Researcher: The target is a VbhA family antitoxin protein from Paenibacillus.

Target sequence: MMGNHFEEMEKKRLEQNRKKQQDKETDAVRAVNNAKASLEIDGMKVSEETEAIMLKYAKGELTEQQVLELIKPKPGKTD

Starting nanobody sequence: QVQLVESVGGLVQPGDSLRLSCAASGPGAFILSMAWFRQVPGKEREFVSHIKLNGDTEYADSVEGRFTISRDSAKRTVYLQMNTLAPEDTAAYYCAARALVFTPRGYPYVSDSWGQGTLVTVSS

The two are predicted to dock like this:
Amino acid sequence: MMGNHFEEMEKKRLEQNRKKQQDKETDAVRAVNNAKASLEIDGMKVSEETEAIMLKYAKGELTEQQVLELIKPKPGKTD
Amino acid sequence: QVQLVESVGGLVQPGDSLRLSCAASGPGAFILSMAWFRQVPGKEREFVSHIKLNGDTEYADSVEGRFTISRDSAKRTVYLQMNTLAPEDTAAYYCAARALVFTPRGYPYVSDSWGQGTLVTVSS
Repeated sequence: MMGNHFEEMEKKRLEQNRKKQQDKETDAVRAVNNAKASLEIDGMKVSEETEAIMLKYAKGELTEQQVLELIKPKPGKTD
Repeated sequence: QVQLVESVGGLVQPGDSLRLSCAASGPGAFILSMAWFRQVPGKEREFVSHIKLNGDTEYADSVEGRFTISRDSAKRTVYLQMNTLAPEDTAAYYCAARALVFTPRGYPYVSDSWGQGTLVTVSS
């Protein structure tokens, strides 16, 4: 009986954390899609590589510095 | 290029609150973060607050607990709620944004943009 109360408190805490994480992921996808849509209206294409970087950053999986390093032109890459 | 337009500041009394806003506009850009800085004449700009796209926030020690940074659902307008204002908070407040912008060929690059600044005066 007392253990049931503690289990309910833990369930509520876990549910709040899951909802908070799901909201962050939804916001990240929305932000990337809005930017893509705006760029496509302007006639620009976002590469799959760049889109993946944007999404990881929006989710908090990359730092700003990591984004800067990933989008830099690579040495020896010329056309 | 991202353009930043700050709200009008104001003259307030100690203990008052004031809310600043800054709207980002311009061709398609992916905003990585937005921030507030402030500058007292004759001094260097100092960091006030920062919000990343993922929602993480950061505050200078001098304003933490009194100032709150937030943004709208489109994440193109940032706000600074300034509570319990003191004469030491008198400054020109600047909005800043770091974004990915794209060349016509679609190559991304980082651009930093600043607003024009807005004056907040807390009477002494």

Modeller: Every structure and binding outcome here is a computed prediction, not a measurement.

Researcher: Numbering each chain sequentially, the first step is binder Gly28 to Arg in CDR1. The glycine's backbone hydrogen-bonds to target Asp42. Is predicted binding better, worse or the same?

Modeller: Worse, so the starting design remains the baseline. Arg28 forms a salt bridge with Asp42 and lies against target Leu39. Those contacts may not make up for losing glycine's flexibility and backbone bond.

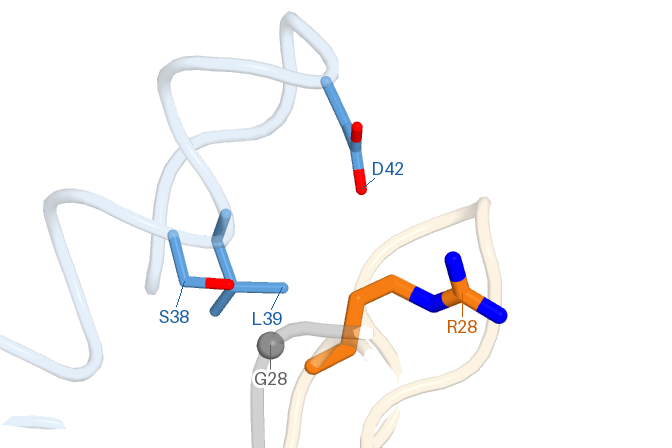
Gly28 to Arg, with the old side chain gray, the new one orange, and target Ser38, Leu39 and Asp42 blue. Here and below, any dashes link polar atoms that lie close in one sampled model; the text counts only contacts that most of the models share.

Researcher: In CDR3, Thr103 only grazes target Met44. What is the expected effect of Thr103 to Asn?

Modeller: Essentially no effect on binding is expected, and the baseline stays. Asn103 also just brushes Met44, so this side chain probably contributes little.

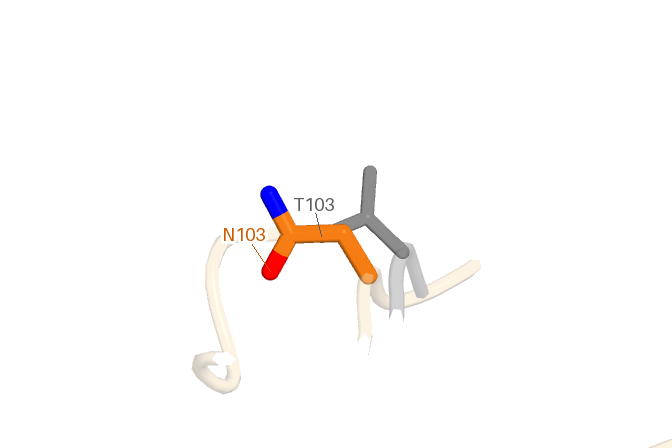
Thr103 to Asn, with no target residue near enough to draw.

Researcher: Next come Asn54 to Gly in CDR2 and Ala99 to Gly in CDR3. Asn54 rests against target Gly60, while Ala99 has no steady contact. Is complex formation favoured or disfavoured?

Modeller: Disfavoured in the prediction, so neither is kept. Gly54 only skims target Lys24 and Ala58, and binder Leu100 loses target Val67. The glycines may loosen their loops, but their effects cannot be separated.

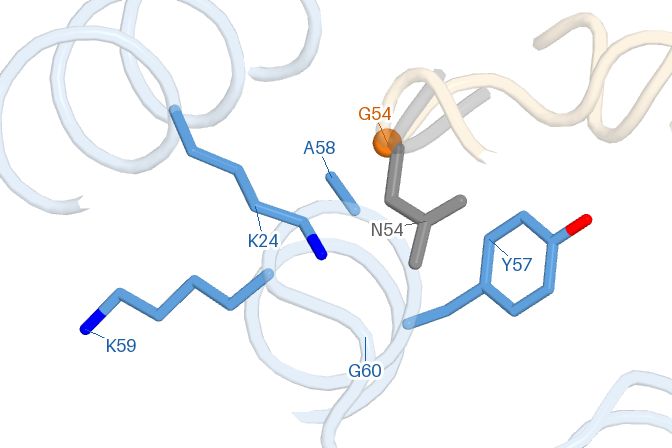
Asn54 to Gly, with target Lys24, Ala58 and Gly60.

Researcher: In CDR1, take Phe30 to Trp with Ser33 to Asp. Phe30 sits against target Val32, Ala35 and Met54, and Ser33 hydrogen-bonds to target Glu64. Is this a stronger binder than the baseline, or a weaker one?

Modeller: A far weaker one by prediction, with no reliable placement on the target, so the baseline holds. Asp33 might repel the similarly negative Glu64, though the larger ring could also contribute.

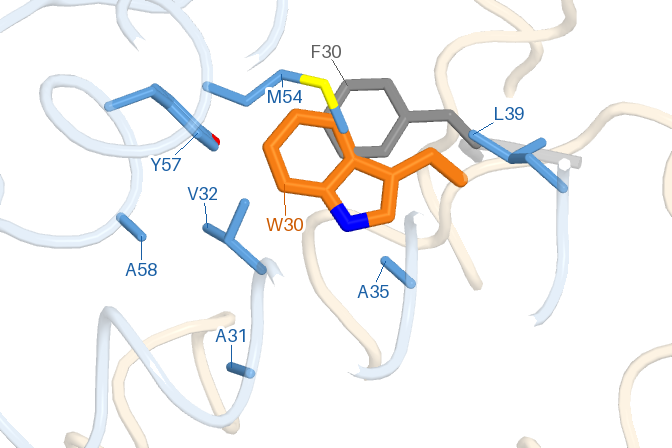
Phe30 to Trp, with target Val32, Ala35, Leu39 and Met54.

Researcher: Does binder Asn54 to Asp, at the contact with target Gly60, hurt binding?

Modeller: No, it is predicted to be essentially neutral, and Asn54 stays. The similarly shaped aspartate keeps the Gly60 contact, suggesting that this spot tolerates a negative charge.

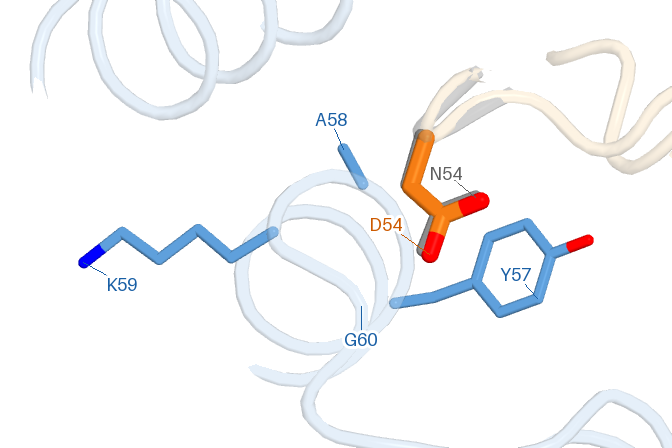
Asn54 to Asp, with target Tyr57, Ala58, Lys59 and Gly60.

Researcher: Now Phe30 to Trp comes with Phe102 to Tyr in CDR3. Phe30 meets target Val32, Ala35 and Met54, and Phe102 meets target Leu39 and Thr50. Is the variant a weaker or stronger partner?

Modeller: Weaker, the prediction suggests, and both are dropped. Trp30 spreads onto target Lys36, Leu39, Val46 and Thr50, while Tyr102 moves to target Met44. The binder shifts, gaining salt bridges elsewhere but losing contacts that include its Ser33 hydrogen bond. The tryptophan may crowd Tyr102 out, though neither substitution is isolated.

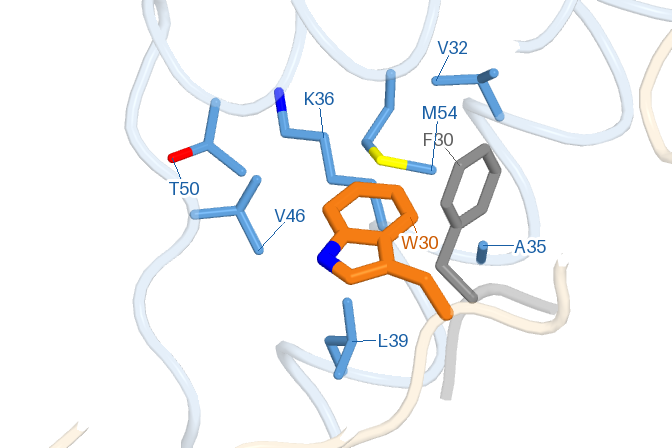
Phe30 to Trp, with target Val32, Ala35, Lys36, Leu39, Val46, Thr50 and Met54.

Researcher: Pro108 in CDR3 leans on target Ile71. Is Pro108 to Tyr better, worse or the same for binding?

Modeller: Worse, as modelled, so it is not adopted. Tyr108 keeps Ile71 and hydrogen-bonds to target Thr50, but binder Leu100 loses target Val67. Other contacts form too, so the decline has no clear explanation; perhaps the bulky ring distorts the loop.

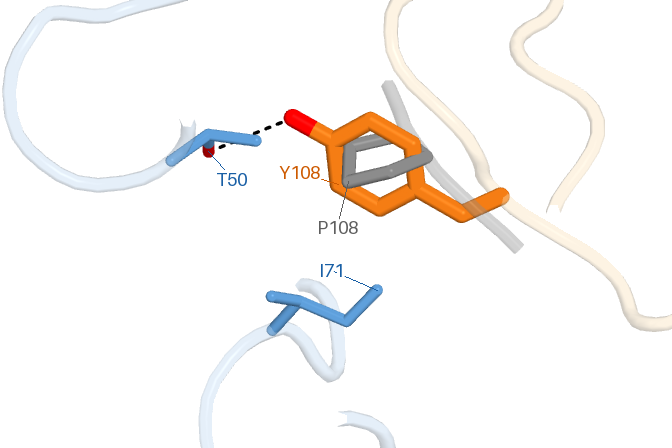
Pro108 to Tyr, with target Thr50 and Ile71.

Researcher: This step pairs Leu100 to Gly with Phe102 to Leu in CDR3. Leu100 touches target Val67, and Phe102 covers target Leu39 and Thr50. What effect is expected?

Modeller: It is expected to diminish binding greatly, leaving the baseline unchanged. No dependable bound arrangement emerges. Both substitutions shrink hydrophobic side chains, which plausibly leaves less nonpolar surface buried.

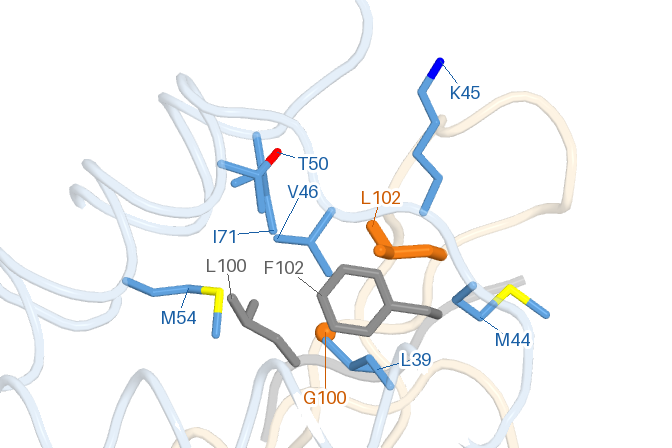
Phe102 to Leu and Leu100 to Gly, with target Leu39, Met44, Thr50 and Ile71.

Researcher: Leu32 in CDR1 lies against target Tyr57 and Glu64, and its backbone hydrogen-bonds to Tyr57. Does Leu32 to Ser favour or disfavour the complex?

Modeller: The complex is predicted to be strongly disfavoured, so leucine stays. The variant cannot be placed with confidence. Serine could still offer the backbone bond, which points to leucine's nonpolar bulk as the important feature.

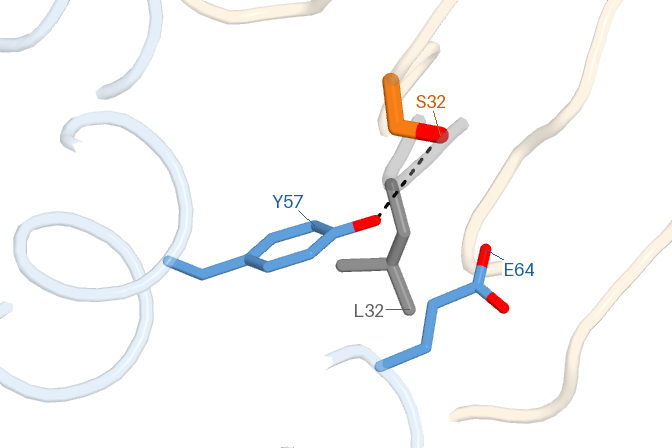
Leu32 to Ser, with target Tyr57 and Glu64.

Researcher: Tyr109 in CDR3 makes only glancing contact with target Ile71. Does Tyr109 to Arg give a stronger binder or a weaker one?

Modeller: A stronger one in the prediction, and it becomes the baseline. Arg109 has no steady target contact. Binder Pro104 settles against target Met44, while binder Leu53 leaves target Ala31. The contacts do not readily explain the gain, which may come indirectly from how CDR3 sits.

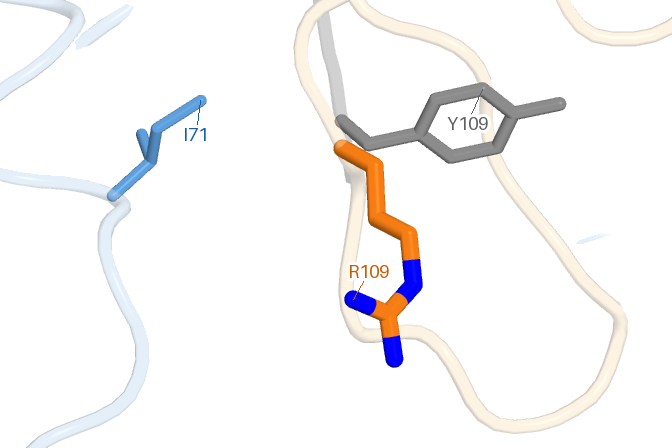
Tyr109 to Arg, with target Ile71.

Researcher: On that baseline, take binder Asn54 to Tyr and Leu100 to Gln. Asn54 now just skirts target Lys24, Ala58 and Gly60, while Leu100 rests on target Val67 and Ile71. Does the pair hurt binding?

Modeller: Yes, predicted binding suffers badly, and neither is kept. There is no trustworthy pose to inspect. Polar glutamine probably suits that hydrophobic patch poorly, but the bulky tyrosine may share the blame.

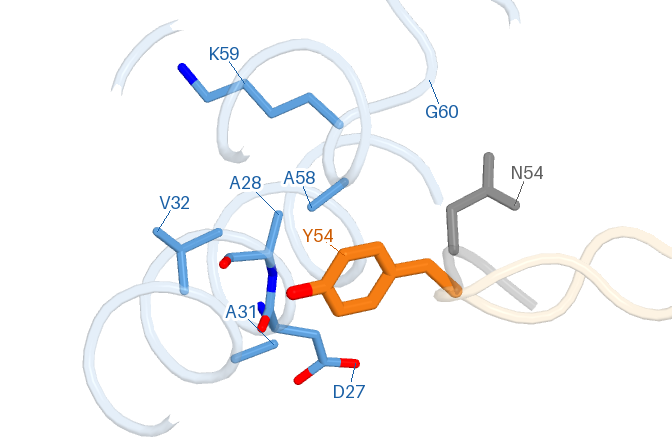
Asn54 to Tyr, laid onto the earlier design's pose, with target Asp27, Ala31, Ala58 and Gly60.

Researcher: Binder Ser33 hydrogen-bonds to target Glu64. Does Ser33 to Arg make a weaker or stronger partner?

Modeller: Apparently neither, as computed, so serine stays. Arg33 lies along Glu64 and forms a salt bridge with it, but binder Leu100 loses target Ile71. That loss, or the cost of stripping water from the charges, may cancel the benefit.

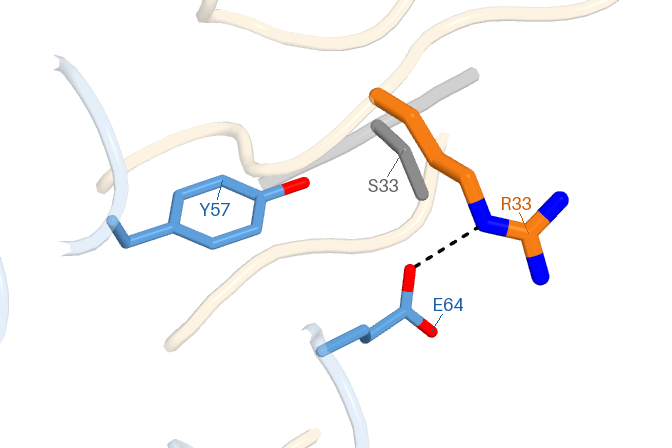
Ser33 to Arg, with target Tyr57 and Glu64.

Researcher: Next are Ala29 to Val in CDR1 and Pro108 to Met in CDR3. Ala29 scarcely reaches target Leu39, and Pro108 now sits on target Thr50. Better, worse or the same?

Modeller: Better in predicted binding, and both join Arg109 in the baseline. Val29 still only grazes Leu39, whereas Met108 spans target Thr50 and Ile71. Among other gains, binder Pro104 forms a backbone-to-backbone hydrogen bond with target Lys45, and framework Lys75 meets target Ala31. Flexible, nonpolar methionine may fit where the rigid tyrosine ring does not, though Val29 could also contribute.

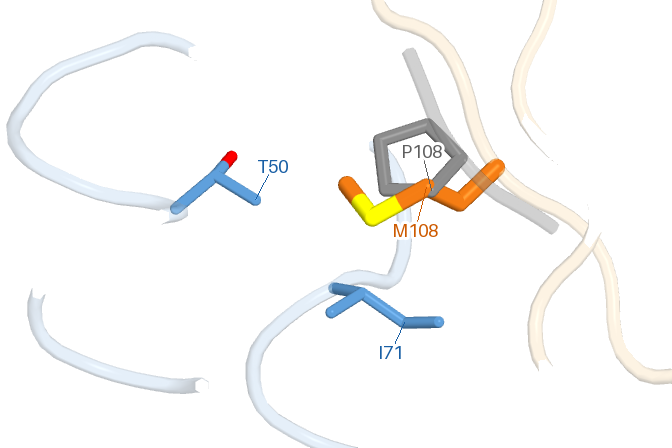
Pro108 to Met, with target Thr50 and Ile71.

Researcher: Binder Asn54 touches target Gly60, and binder Phe102 now contacts target Leu39, Met44 and Thr50. What is expected from Asn54 to Ser with Phe102 to Val?

Modeller: Binding is expected to diminish sharply, so the baseline stands. Both new side chains make only faint contacts, and binder Pro104 loses its bond to target Lys45. Valine is probably too short to replace the ring, although the serine's share is unknown.

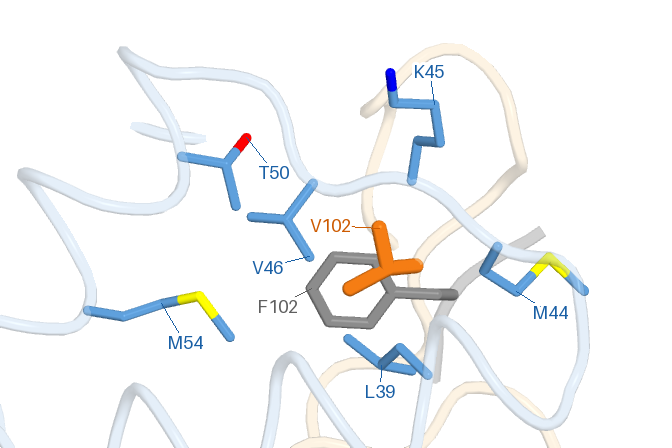
Phe102 to Val, with target Leu39, Met44, Lys45 and Thr50.

Researcher: Consider Gly28 to Arg together with Gly106 to Trp in CDR3. Gly28 has its backbone bond to target Asp42, and Gly106 lightly brushes target Lys45. Is complex formation favoured or disfavoured?

Modeller: Heavily disfavoured by prediction, with no credible pose, so both glycines stay. Arg28 alone is already unfavourable in the starting design, and replacing another glycine with a large residue may add crowding or backbone strain.

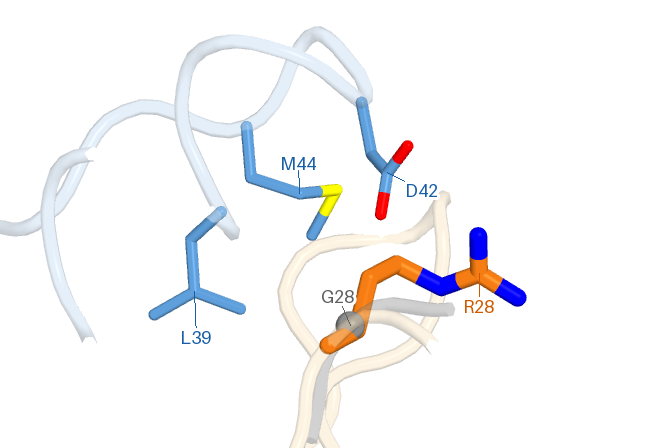
Gly28 to Arg, with target Leu39, Asp42 and Met44.

Researcher: Now take binder Phe30 to Tyr and Pro104 to Lys. Phe30 contacts target Ala35 and Met54, while Pro104 rests on target Met44 and bonds to the Lys45 backbone. Is this a weaker or stronger partner?

Modeller: Much weaker, it appears from the prediction, and neither is carried forward. Tyr30 keeps those contacts and adds a hydrogen bond to the Met54 backbone. Lys104 trades proline's contacts for target Gly43, and binder Lys75 loses target Ala31 and a salt bridge to Asp27. Losing proline's rigidity may unsettle CDR3, or burying the hydroxyl may be costly.

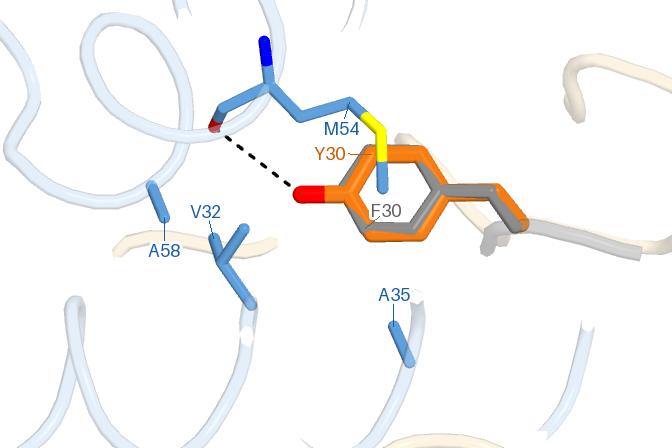
Phe30 to Tyr, with target Val32, Ala35, Met54 and Ala58.

Researcher: Which design is best overall?

Modeller: The one carrying Ala29 to Val, Pro108 to Met and Tyr109 to Arg. It is predicted to bind far better than the start, with moderate confidence in its interface.

Its sequence: QVQLVESVGGLVQPGDSLRLSCAASGPGVFILSMAWFRQVPGKEREFVSHIKLNGDTEYADSVEGRFTISRDSAKRTVYLQMNTLAPEDTAAYYCAARALVFTPRGYMRVSDSWGQGTLVTVSS

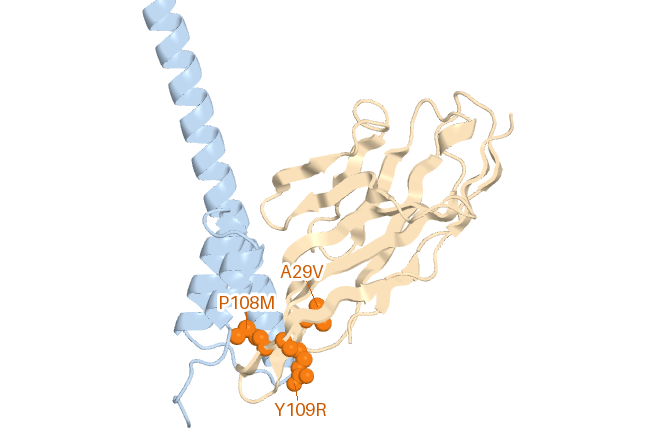
The whole final complex, with the target pale blue, the binder pale orange and side chains that differ from the start as orange spheres.

Researcher: What does this target want from a binder?

Modeller: The predictions favour sizeable nonpolar side chains against its helices and the adjoining loop. Binder Phe30 covers target Ala35 and Met54, binder Leu32 and Leu53 meet target Tyr57, and binder Phe102 covers target Leu39, Met44 and Thr50. Binder Leu100 and Met108 share target Ile71, with binder Val110 on target Leu68. The evidence is cleanest for Leu32; the others are inferred from paired substitutions or contacts alone.

They also favour keeping binder Gly28 and Pro104, whose backbones bond to target Asp42 and Lys45, and having arginine at binder position 109 despite its lack of steady contact. Binder Asp56, Lys75, Arg98 and Arg105 form modelled salt bridges with target Lys24, Asp27, Glu64 and Asp79, respectively, but new bridges from binder positions 28 and 33 bring no gain.

On the binder, the predictions argue against shrinking the hydrophobic anchors or making them polar, and against tyrosine at 108. Every pair that enlarges Phe30 or replaces Phe102 also fares worse, so the favoured choice is phenylalanine at both.